Engineer: The target is a GIY-YIG nuclease family protein from Clostridium.

Target sequence: MGVYIIVNKTRSNDKELIIKIGCSKNIHNRFKQIKKSFIFNGIKDELEIMQVIRCNKYKIMEKHLHQIMHSKKLINKYGNEWFKTDEDFLNRALMRIDLNYYK

Starting binder: NAEAIRVLAELEQAIARGDPAAVERYLDDPAVRGLQTVVLIRNNVSDGVPEPGSPQARFARRQARRAIRRLRRQ

In silico complex, binder last:
Amino acid sequence: MGVYIIVNKTRSNDKELIIKIGCSKNIHNRFKQIKKSFIFNGIKDELEIMQVIRCNKYKIMEKHLHQIMHSKKLINKYGNEWFKTDEDFLNRALMRIDLNYYK
Amino acid sequence: NAEAIRVLAELEQAIARGDPAAVERYLDDPAVRGLQTVVLIRNNVSDGVPEPGSPQARFARRQARRAIRRLRRQ
Repeated sequence: MGVYIIVNKTRSNDKELIIKIGCSKNIHNRFKQIKKSFIFNGIKDELEIMQVIRCNKYKIMEKHLHQIMHSKKLINKYGNEWFKTDEDFLNRALMRIDLNYYK
Repeated sequence: NAEAIRVLAELEQAIARGDPAAVERYLDDPAVRGLQTVVLIRNNVSDGVPEPGSPQARFARRQARRAIRRLRRQ
């Protein structure tokens, strides 16, 4: 259980990441569901898990990370919870999370 | 900070070559195992060390390098 960051490999490059930030009790199953949803909607983009953060308070952590990332949120894109960011910004966002609080 | 910097550099290279035993050893090193960067990398590789060159591996390597830069500023 925890927070996951999925990267859209097809739409991302070294300077610009298209990512989804979500949470689940079972990250593996959730990732499978997201891939199946892309296939169902005819989206051929390749997805990969980029970061996992295992914790018990994953819903609260996801909410906090979404707040930190709010300025990077994609508008008029597939699904909610997608962001356009760079690695430095994402790293700084992750370093702001108090991992001990969410244990 | 010199020992932590050395271990982080070794961790970064172990991820680059895809060496699971080395990655586990460096993640557990007392000089670094309490660092948030290392906890994040451990979470990243908990299901196995990712393929070298993958987005997951590249991000983990850059996390280690960022941690090194942060420590050098202290």

Analyst: All structures and binding effects here come from calculation rather than measurement.

Engineer: Binder Q63, in helix 4, hydrogen-bonds to target Q51. What does Q63I do?

Analyst: Predicted affinity falls sharply. The mutant cannot be placed reliably on the target, so its contacts are unknown. Isoleucine's side chain cannot hydrogen-bond, which may be the cost.

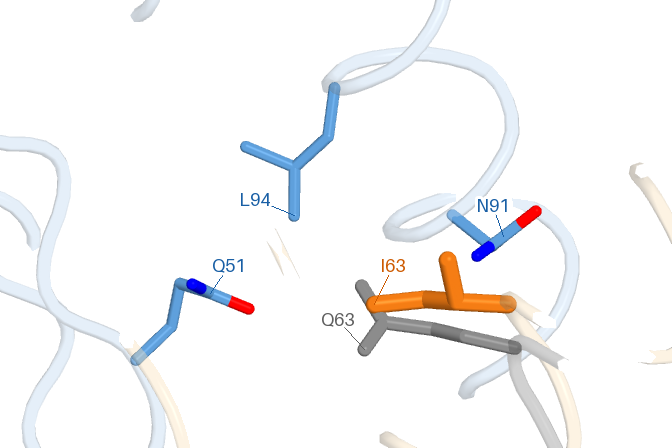
Q63I near target Q51, N91 and L94, with the old side chain gray, the new one orange and target residues blue. Only one of the repeated predictions is pictured each time, with dashes for its possible hydrogen bonds; the text counts only contacts that most of the models share.

Engineer: What about T37I, D47Y and R66K together? Binder T37 grazes target M95, D47 forms a salt bridge with target R54, and R66 pairs with target E87 and D88.

Analyst: The calculation strongly disfavors them and gives no dependable binding arrangement. Removing the negative charge facing target R54 is one possible cause, but the mutations cannot be separated.

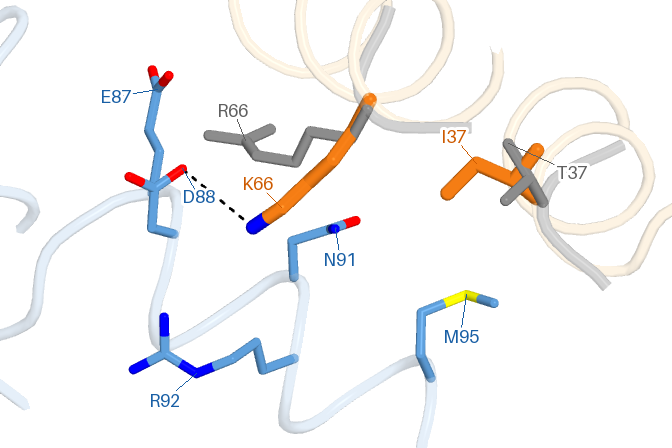
R66K and T37I with target E87, D88, N91 and M95.

Engineer: Take N44H, Q56Y and R62N. Binder N44, in helix 3, hydrogen-bonds to target Q51 and the backbone of M50 and V52. Binder Q56 rests on target M50, and R62 pairs with target E87.

Analyst: This is a much poorer predicted binder. Y56 still meets target M50 and N62 hydrogen-bonds to target E87, but H44 only skims the strand that asparagine held. Losing those hydrogen bonds, the salt bridge, or both could explain it.

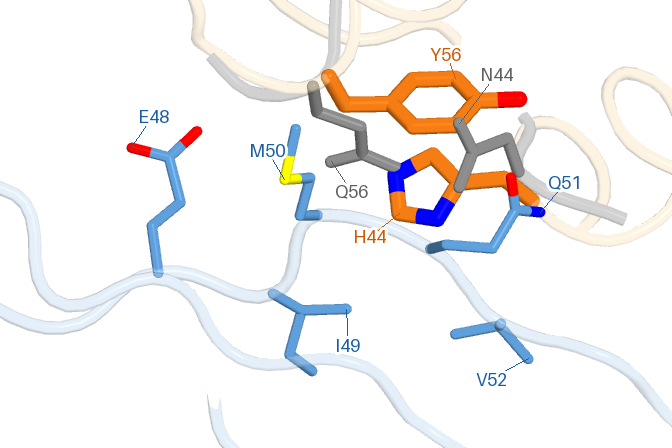
N44H and Q56Y along target residues E48 to V52.

Engineer: Binder P55, in helix 4, lies against target V7, K9 and E48. How does P55V fare?

Analyst: It is predicted to boost binding and becomes the parent for further mutations. Valine keeps those contacts, reaches target M50 and adds a backbone hydrogen bond to target E48. Unlike proline, it has a backbone NH to donate, which probably helps.

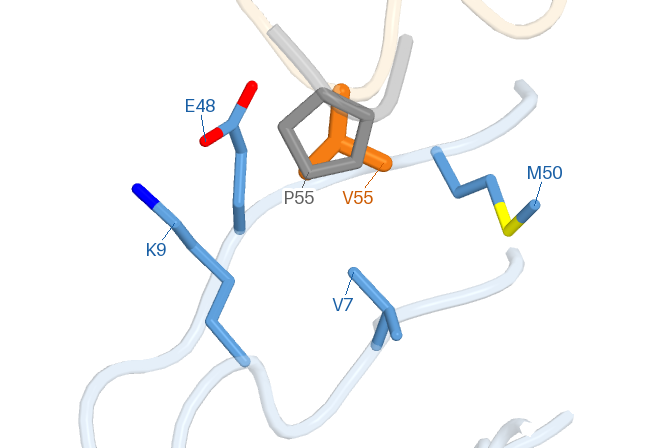
P55V with target V7, K9, E48 and M50.

Engineer: And L40M, in helix 3? The leucine touches target Q51 and I53, and its backbone hydrogen-bonds to that glutamine.

Analyst: Predicted affinity falls. Methionine retains these contacts and extends to target L94 and L99, so contacts alone don't explain the drop. Ordering a more flexible side chain may carry a cost.

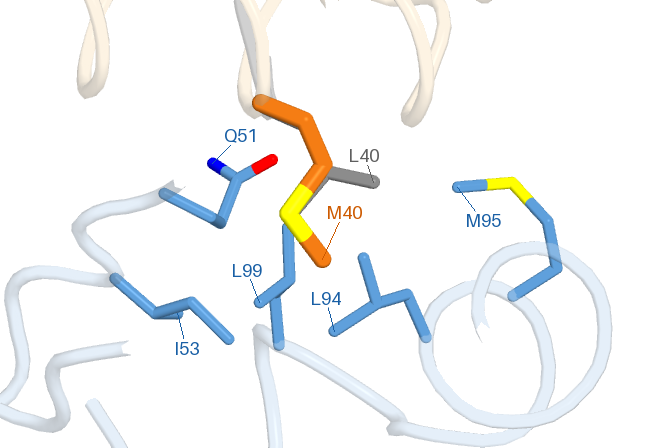
L40M with target Q51, I53, L94 and L99.

Engineer: Binder R66, in helix 4, touches target N91 besides pairing with E87 and D88. What happens with R66Q?

Analyst: Predicted binding is about the same, and the parent stays. Glutamine hydrogen-bonds to target D88, while binder R58 gains salt bridges to target D14 and E87, perhaps compensating.

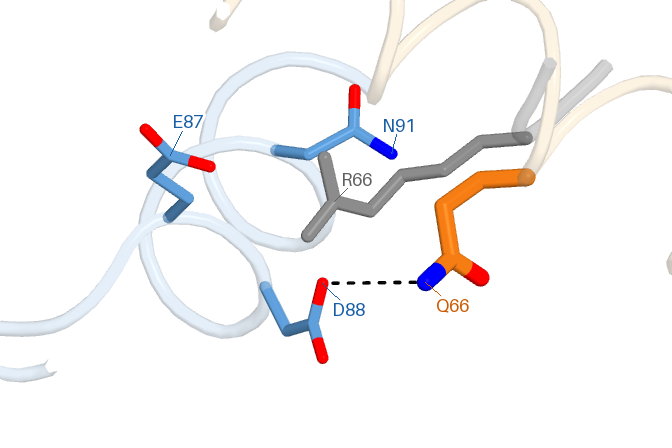
R66Q with target E87, D88 and N91.

Engineer: In the parent, Q56 only brushes target E48, I49 and M50. What does Q56R give?

Analyst: Essentially unchanged predicted affinity, so it isn't kept. Arginine leans on target I49 and its backbone hydrogen-bonds to target E48, apparently without net benefit.

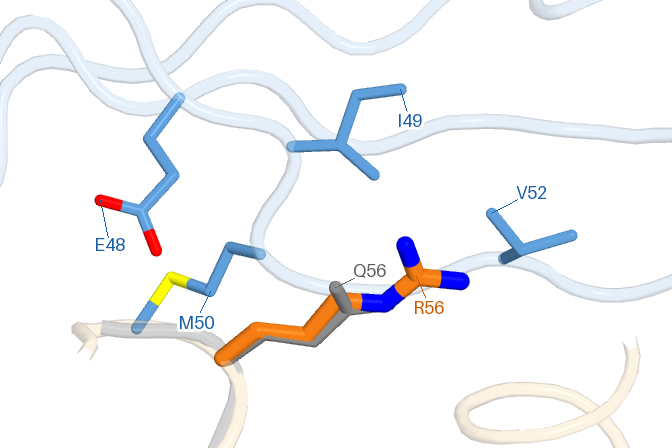
Q56R with target E48, I49, M50 and V52.

Engineer: Consider V39R with N43Q, both in helix 3. V39 contacts target L99, while N43 sits against target I53 and hydrogen-bonds to the backbone of target R54.

Analyst: The pair is favored by the calculation and joins the parent. R39 keeps the L99 contact and adds a hydrogen bond to target N100, while Q43 preserves asparagine's interactions. Arginine's hydrocarbon stem and polar tip seem suited to that spot, though either mutation could be responsible.

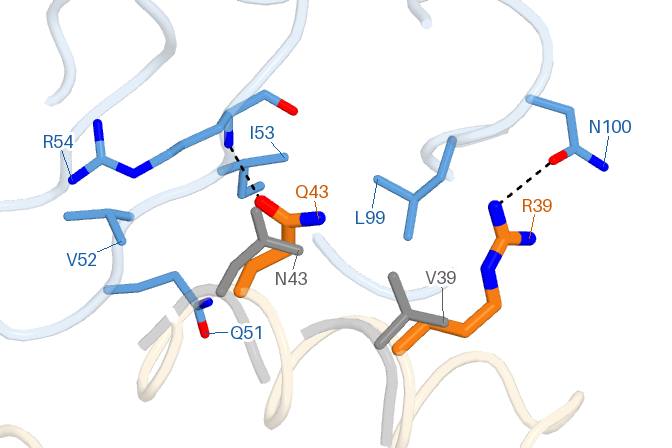
N43Q and V39R with target I53, R54, L99 and N100.

Engineer: How about R39K, D47F and R66K? These change the binder's links to target L99 and N100, to R54, and to E87, D88 and N91, respectively.

Analyst: They are predicted to diminish binding greatly. K39 touches target L99 without bonding to N100, F47 lies on target R54 with no charge pairing, and K66 keeps target D88 and N91 but loses E87. The polar losses may add up.

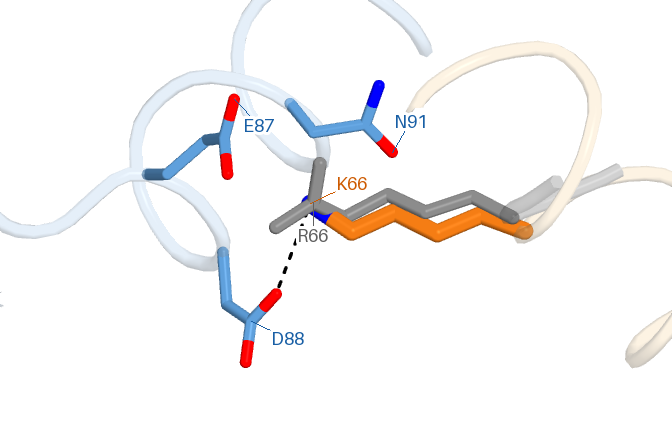
R66K with target E87, D88 and N91.

Engineer: Next is R39G, F59S and R70K. Binder R39 holds target L99 and N100, F59 nestles among target M50, Q51, E87, L90 and L94, and R70 grazes target N91 and M95.

Analyst: Predicted affinity falls steeply. G39 and S59 scarcely reach the target, and K70 makes no lasting contact. Removing the aromatic ring from a largely hydrophobic patch is a likely cause, though it isn't tested alone.

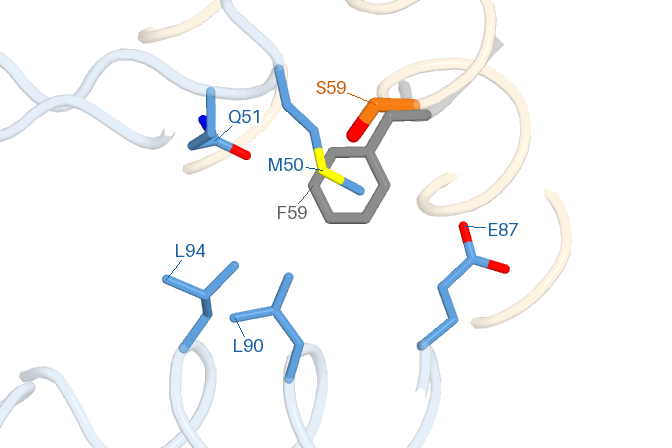
F59S with target M50, Q51, E87, L90 and L94.

Engineer: What of Q36V, D47E and S54H? Binder Q36, in helix 3, hydrogen-bonds to the backbone of target L94 and I97 and touches M95 and L99. In the binder's loop, D47 pairs with target R54 and S54 brushes target E48.

Analyst: The mutant is a far poorer predicted binder, with no trustworthy placement. Valine cannot make glutamine's side-chain hydrogen bonds, but the longer acid or bulkier histidine might also interfere.

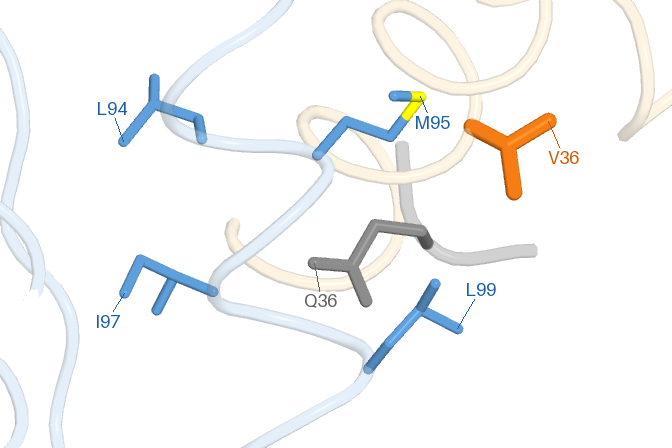
Q36V with target L94, M95, I97 and L99.

Engineer: And I15L, E51D and Q56M? Binder I15, in helix 1, and E51, in the loop, have no stable target contacts. Q56 lightly touches target E48, I49, M50 and V52.

Analyst: Predicted affinity rises, and all three carry forward. M56 settles against target I49 and M50, while L15 and D51 remain unengaged. Binder Q63 also switches its hydrogen bond from target Q51 to N91. Methionine's hydrophobic fit is a plausible reason, but indirect effects of the other mutations remain possible.

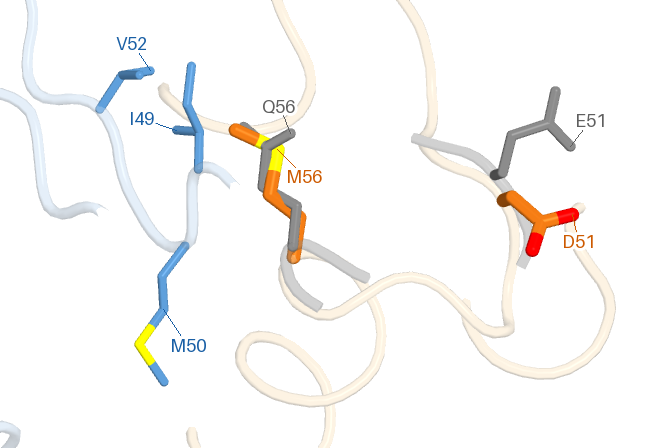
Q56M and E51D with target I49, M50 and V52.

Engineer: Binder Q43 now lies along target V52, I53 and R54, hydrogen-bonding with that arginine. How does Q43V compare?

Analyst: It is disfavored by the calculation. Valine keeps the packing but not the hydrogen bonds. Binder N44 and S46 also lose bonds to target M50 and R54, respectively, suggesting that glutamine supports a wider polar network.

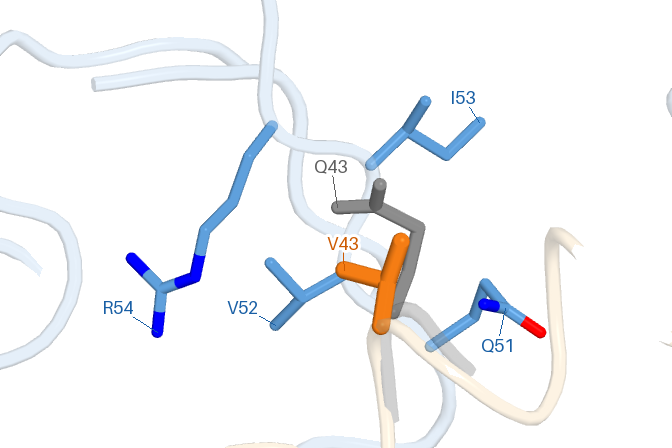
Q43V with target V52, I53 and R54.

Engineer: What about T37K with R70E? Both original residues skim target M95, and R70 also brushes target N91.

Analyst: Predicted binding holds level, so the parent is retained. K37 rests on target M95 and E70 has no persistent partner. Small packing losses at binder M56, F59 and Q63 may offset any gain.

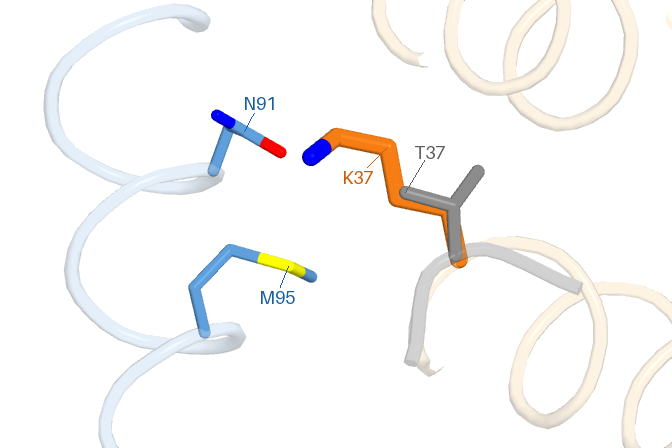
T37K with target N91 and M95.

Engineer: Take R39I and N44R. Binder R39 engages target L99 and N100, and N44 hydrogen-bonds along target M50, Q51 and V52.

Analyst: Together they are predicted to diminish binding. I39 keeps only target L99. R44 bonds to the backbone of target I49 instead, while lying against I49, M50 and Q51. Arginine may be too long to reproduce asparagine's bonds, and the lost N100 bond may also count.

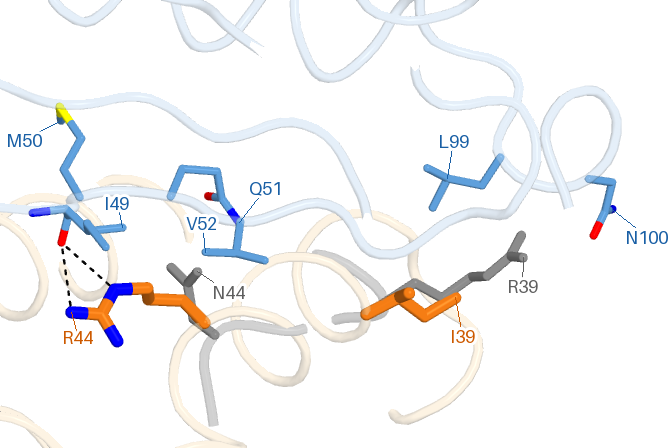
N44R and R39I with target I49, M50, Q51, L99 and N100.

Engineer: What does R70Q do, where the binder's arginine just reaches target N91 and M95?

Analyst: The calculation shows no clear preference, and the parent stays. Glutamine only grazes target M95, consistent with a peripheral position that contributes little.

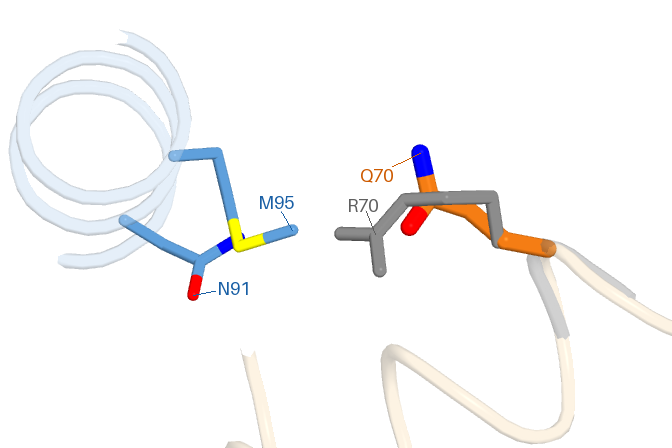
R70Q with target N91 and M95.

Engineer: Which design comes out best overall?

Analyst: The one carrying I15L, V39R, N43Q, E51D, P55V and Q56M. It is a far better predicted binder than the start, with a confidently modelled interface.

Its sequence: NAEAIRVLAELEQALARGDPAAVERYLDDPAVRGLQTVRLIRQNVSDGVPDPGSVMARFARRQARRAIRRLRRQ

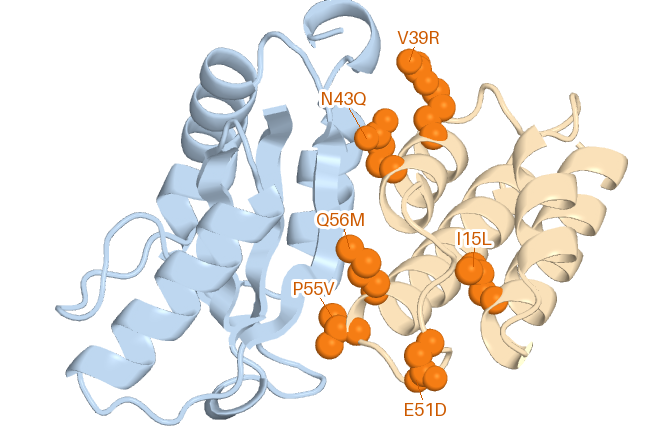
The final complex, with the target pale blue, the binder pale orange and side chains that differ from the start as orange spheres.

Engineer: So what does this target want from a binder?

Analyst: On binder helix 3, the predictions favor side chains that both pack and hydrogen-bond: Q36 to the backbone of target L94 and I97, R39 to target N100, and Q43 and N44 along the target strand from M50 to R54. Leucine is preferred to methionine at binder position 40, and binder S46 and D47 supply a hydroxyl and a negative charge for target R54.

On helix 4, they favor hydrophobic V55, M56 and F59 around target M50, with the ring reaching target L90 and L94, and polar Q63 nearby. Binder R62 and R66 meet the target's acidic E87 and D88 patch, although position 66 tolerates glutamine and position 70 appears permissive.

The predictions disfavor replacing the glutamines at binder positions 43 and 63 with branched hydrophobic residues. They also argue against shrinking F59, enlarging N44, or removing the polarity of Q36 or the charge of D47, though that evidence comes only from combined mutations.